# Mutating a minibinder against superoxide dismutase

The surface of superoxide dismutase covered by this binder was mostly helical, with hydrophobic patches lying among charged side chains and histidines. The binder, an 84-residue miniprotein, rested against it mainly through helix 1, with some contact from helix 2. All structures and binding outcomes here were computed, and none was measured in an experiment.

Target sequence: MLCRVGYVRRCAATFNPLLGAVTSRQKHALPDLTYDYGALEPHICAEIMQLHHSKHHATYVNNLNVTEEKYQEALAKGDVTTQVSLQPALKFNGGGHINHTIFWTNLSPNGGGEPQGELLEAIKRDFGSFQKMKEKISAATVAVQGSGWGWLGFEKESGRLRIAACANQDPLQGTTGLIPLLGIDVWEHAYYLQYKNVRPDYVKAIWNVVNWENVSERFQAAKK

Starting binder sequence: GSERREIERAIEKVREAIHAVDMMMFELLIKAFEAKQEYLRSGDGERKEELRRLMERYERELEELQRLKEELLEILEKLQAMLQ

Each design was made by mutating the best binder so far, called the parent sequence, and was compared with it. Mutated positions always belong to the binder.

## Design 1

This variant combined E to Y at position 3, M to L at 24, F to Y at 33 and I to L at 75, and its predicted binding was far weaker than the parent sequence's. No reliable pose emerged. Binder F33 had rested on target I98, T101 and I102, a largely nonpolar patch where an added hydroxyl may be costly, but the mutations could not be judged separately.

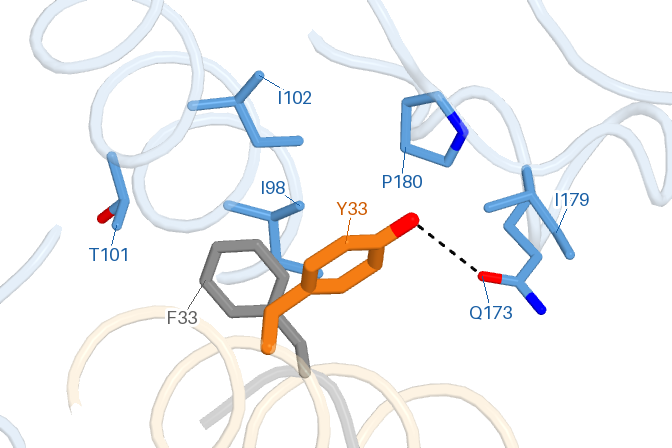
F to Y at position 33 near target I98, T101 and I102, with the old side chain gray, the new one orange and target residues blue. The close-ups each come from a single predicted structure, whose polar contacts are dashed; some don't hold up in repeat predictions, and the text doesn't count them.

## Design 2

After K to E at position 13, the modelled interface was plausibly more stable. The lysine, on helix 1, had only grazed target A12, whereas the glutamate formed a salt bridge with target R9, and the pose shifted. Placing a negative charge near that arginine probably helped. The mutation was carried forward.

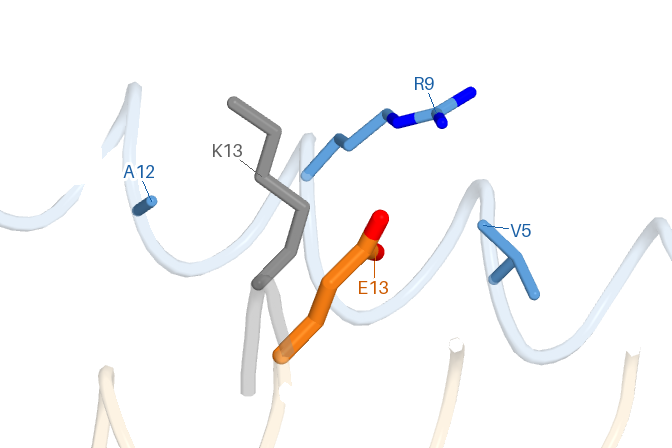
K to E at position 13, with target V5, R9 and A12.

## Design 3

With I to K at position 7, F to W at 26, Y to A at 58 and E to M at 61, predicted affinity was neither raised nor lowered. The tryptophan kept the phenylalanine's contacts with target K91 and P171 but exchanged L90 for G174. The new methionine lay against target F15 and L18, while the pose shifted and binder E13 lost its salt bridge. Gains and losses may have cancelled, and the parent sequence was retained.

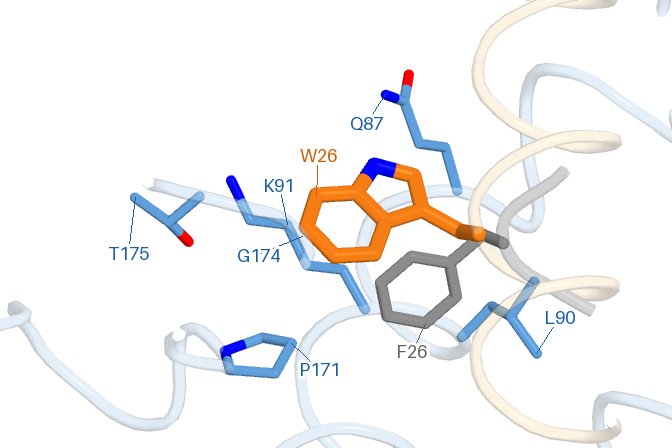
F to W at position 26, with target L90, K91, P171 and G174.

## Design 4

The mutations were M to E at position 23, F to I at 33, L to N at 68 and K to A at 78, and the binder's computed hold became far looser. The model could not place it with confidence. Binder M23 had nestled among target Y71, L86, Q87 and L90, where a carboxylate would probably shed water without gaining a charged partner. Changing the hydrophobic side chains at 33 and 68 may also have hurt.

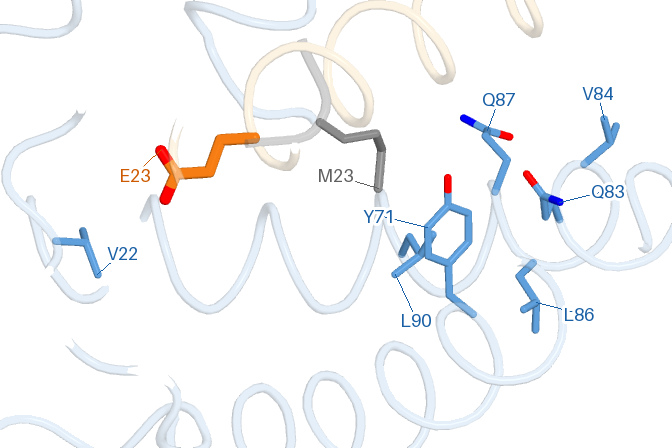
M to E at position 23, with target Y71, L86, Q87 and L90.

## Design 5

The variant with E to D at position 27 was predicted to bind far more weakly than the parent sequence. The glutamate had reached target V22, E68, Y71 and L90, despite sharing E68's charge. Aspartate, one methylene shorter, kept that repulsion but packed only against Y71. The pose shifted, and binder Q37 lost its hydrogen bond to target R218. Reach therefore seemed important at position 27.

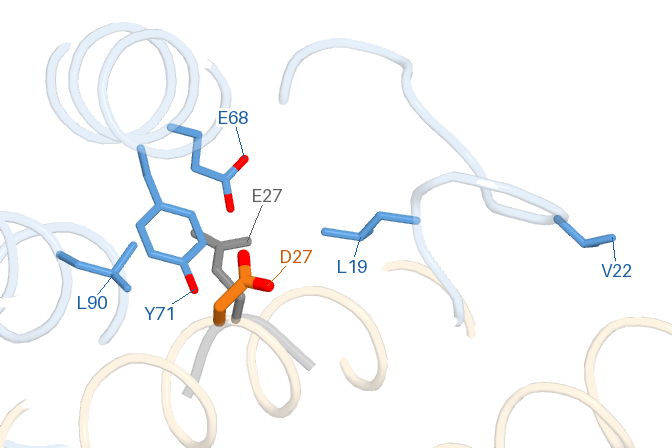
E to D at position 27, with target V22, E68, Y71 and L90.

## Design 6

After I to P at position 30, the interface was expected to be far less stable. The isoleucine had touched target L90, and the variant had no dependable pose. Proline lacks the amide hydrogen needed for helical hydrogen bonding, so it probably distorted the binder's main contact helix.

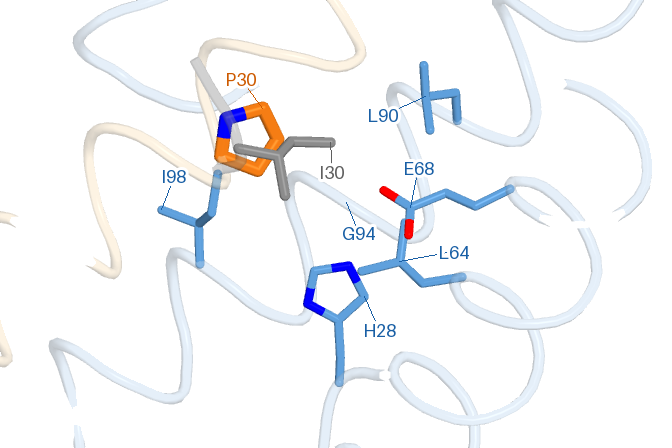
I to P at position 30, laid onto the parent sequence's pose near target H28, L64, L90 and I98.

## Design 7

Together, A to K at position 20, E to S at 27, L to F at 29 and L to K at 40 greatly lowered predicted affinity. Binder K20 gained packing against target F15 and V80, and binder F29 reached target I98. However, the serine only brushed target E68 and L90, and binder K40 put a positive charge beside target R218. Lost reach and charge repulsion were both reasonable explanations.

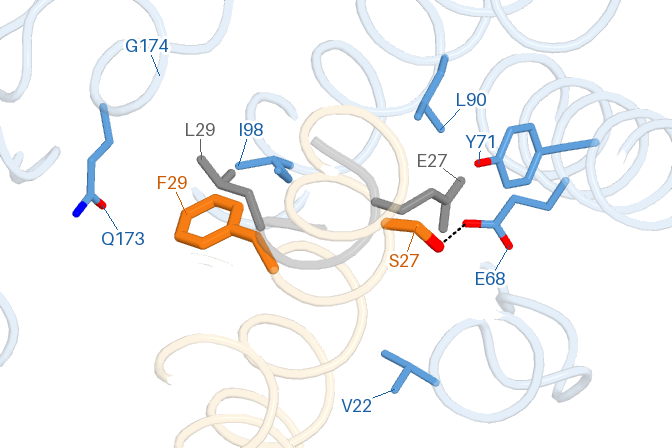
E to S at position 27 and L to F at 29, with target E68, L90, I98 and Q173.

## Design 8

The mutations were F to I at position 33, E to L at 59, E to D at 61 and K to R at 78, and the predicted hold was far looser. No trustworthy pose was found. Of the replaced residues, only F33 had been well packed against the target. Every design that changed it fared badly, suggesting that its ring mattered, although it was never mutated alone.

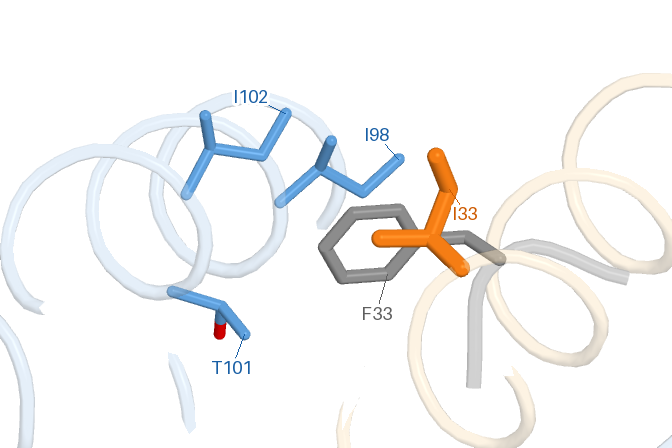
F to I at position 33, with target I98, T101 and I102.

## Design 9

This variant carried A to I at position 20, M to Q at 24, E to M at 27 and Q to E at 37, and its computed binding was stronger than the parent sequence's. The isoleucine settled against target V80, Q83 and V84, which alanine had scarcely reached. Binder Q24 gave up packing against target F15 but hydrogen-bonded to target Y71.

Binder M27 kept contact with target E68, Y71 and L90 without the glutamate's repulsion, and binder E37 turned a hydrogen bond with target R218 into a salt bridge. Any of these could have outweighed the loss of the salt bridge from binder E13. All four mutations were carried forward.

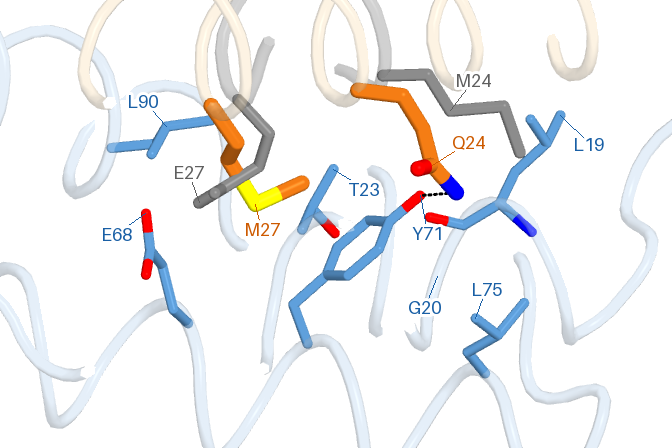
E to M at position 27 and M to Q at 24, with target L19, E68, Y71 and L90.

## Design 10

After K to R at position 31, E to D at 34, M to I at 55 and K to E at 78, the modelled interface was plausibly as stable as before. Binder R31 and E78 formed salt bridges with target E68 and R4, respectively. The shorter acid at 34 still hydrogen-bonded to target H28 and H97 but lost its packing against H28, perhaps offsetting those gains. None of the mutations was kept.

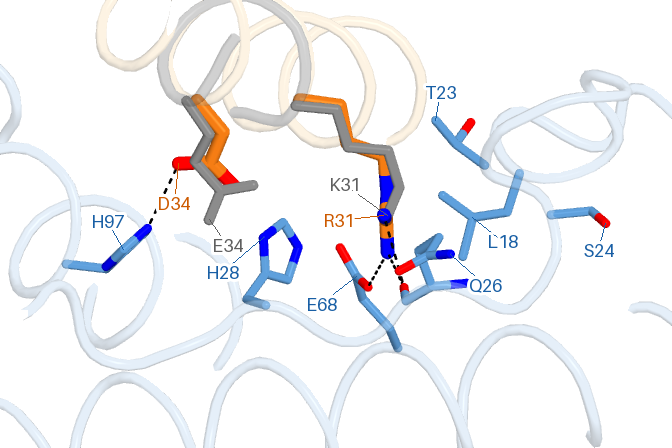
K to R at position 31 and E to D at 34, with target Q26, H28, E68 and H97.

## Design 11

With E to Q at position 34, predicted affinity fell far below that of the parent sequence. The glutamate had hydrogen-bonded to target H28 and H97, whereas glutamine held only H28. Binder I20, F26 and I30 also lost some packing. Because the two side chains are nearly the same size, the histidine site appeared to prefer a carboxylate to a neutral amide.

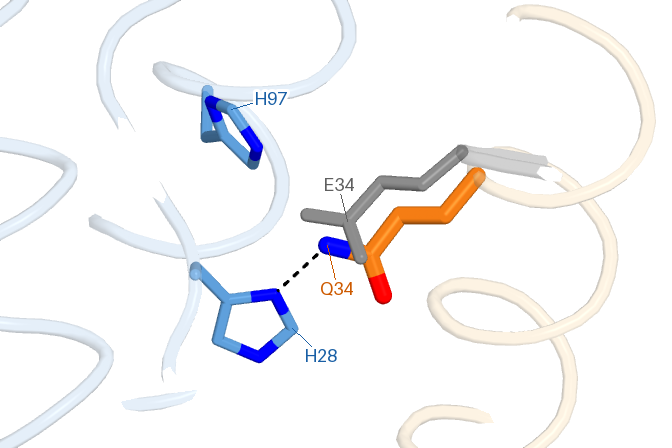
E to Q at position 34, with target H28 and H97.

## Design 12

The mutation was L to R at position 68, and the computed hold was neither tighter nor looser. In the parent sequence, this helix 2 leucine had no consistent target contact. Arginine reached target F15 but gained no salt bridge, and the added packing apparently counted for little. The leucine stayed.

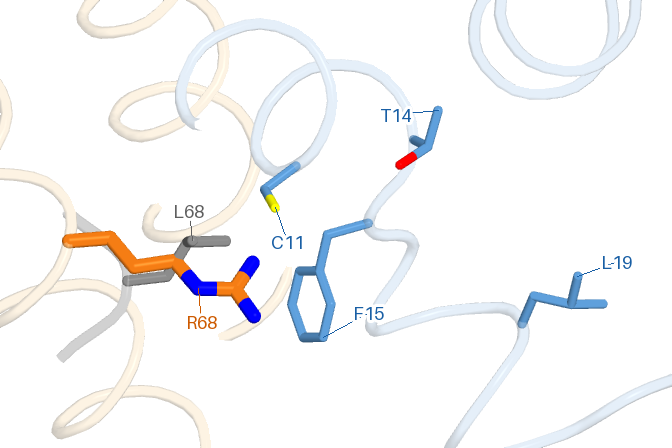
L to R at position 68, with target C11, T14, F15 and L19.

## Design 13

The variant with E to I at position 13, V to F at 14, M to L at 23 and E to Q at 34 had far weaker predicted binding. The branched leucine kept target Y71 and Q87 but lost methionine's contacts with Q83, V84, L86 and L90. Binder Q34 hydrogen-bonded to target H97 as well as H28 this time, yet it had been damaging alone, so the decline could not be assigned to the leucine.

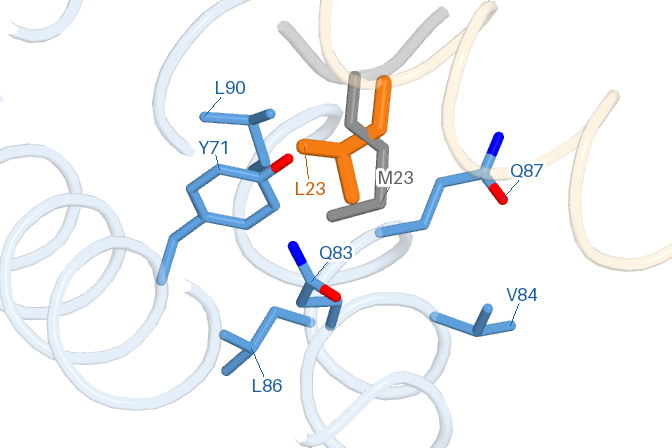
M to L at position 23, with target Y71, L86, Q87 and L90.

## Design 14

After E to D at position 6, I to V at 20, I to V at 30 and L to M at 72, the interface was predicted to be about as stable as before. Binder V20 only skimmed target V80, Q83 and V84, and binder V30 kept target H28 but lost L64 and I98. New packing of the methionine against target V8 and A12 may have compensated. The parent sequence was unchanged.

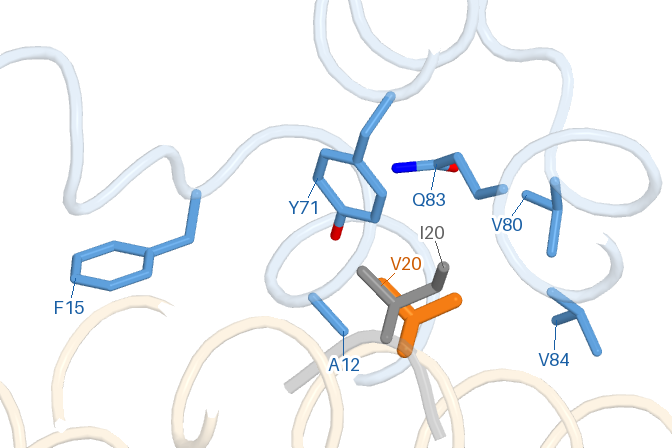
I to V at position 20, with target V80, Q83 and V84.

## Design 15

Combining E to D at position 3, A to I at 17, M to L at 27 and E to D at 34 lowered predicted affinity. Leucine met target E68, Y71 and L90, as methionine had, and the isoleucine gained target V8 and A12. Binder D34 again lost packing against target H28, but design 10 had tolerated that. The contacts did not clearly explain the decline.

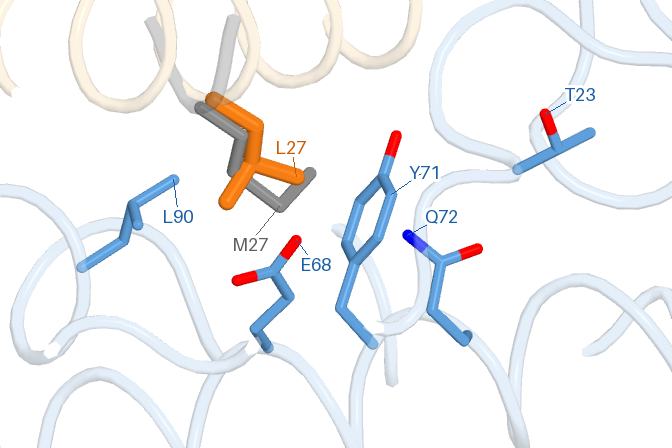
M to L at position 27, with target E68, Y71 and L90.

## Design 16

The mutations were E to D at position 16, H to T at 19, K to R at 31 and L to E at 40, and the predicted hold was tighter. Arginine kept lysine's hydrogen bond to the backbone of target Q26, adding a hydrogen bond to H28 and a salt bridge with E68. Position 16 exchanged target V80 for V84, the threonine retained target V84 and Q87, and binder E40 made no lasting contact.

Arginine's guanidinium group, which can engage several partners, was a likely contributor, though it was never tested alone and design 10 had included it without net gain. All four mutations were kept.

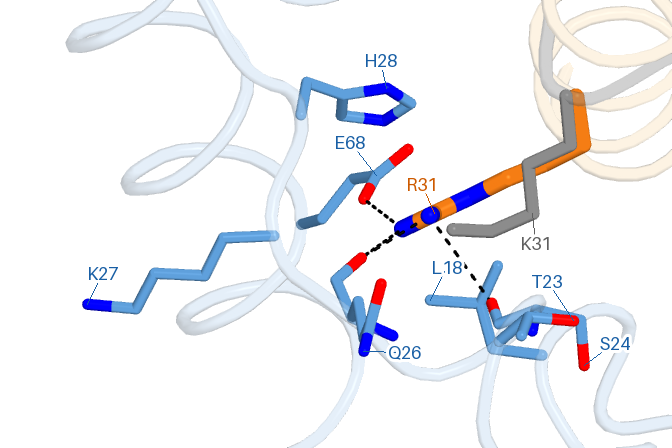
K to R at position 31, with target Q26, H28 and E68.

## The final sequence

Design 16 was the best overall, with far better predicted binding than the starting binder and a confidently modelled interface. It combined the mutations of designs 2, 9 and 16.

Final binder sequence: GSERREIERAIEEVRDAITIVDMQMFMLLIRAFEAKEEYERSGDGERKEELRRLMERYERELEELQRLKEELLEILEKLQAMLQ

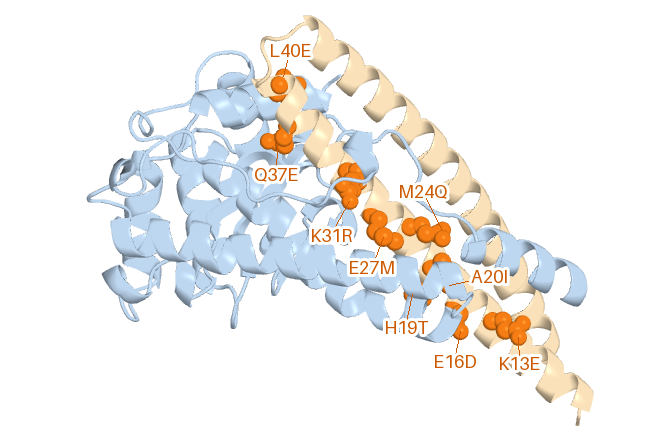
The final complex, with the target pale blue, the binder pale orange and side chains that differ from the start as orange spheres.

## What the target wanted from a binder

The predictions favored a hydrophobic stripe along binder helix 1: M23 and M27 against target Y71 and L90, F26 against target L90, K91 and P171, and F33 against target I98, T101 and I102. Branched aliphatic residues suited positions 20 and 30, while helix 2 supplied peripheral contacts.

Around that stripe, they favored complementary polar groups. Single mutations supported an acid at position 34 for target H28 and H97, and at 13 for target R9. Grouped mutations suggested glutamine at 24 for target Y71, arginine at 31 for target E68, and glutamate at 37 for target R218.

The clearest things to avoid were proline at 30, a short acid at 27 and a neutral amide at 34. With less certainty, the predictions also disfavored replacing binder M23 or F33, or placing a positive charge beside target R218.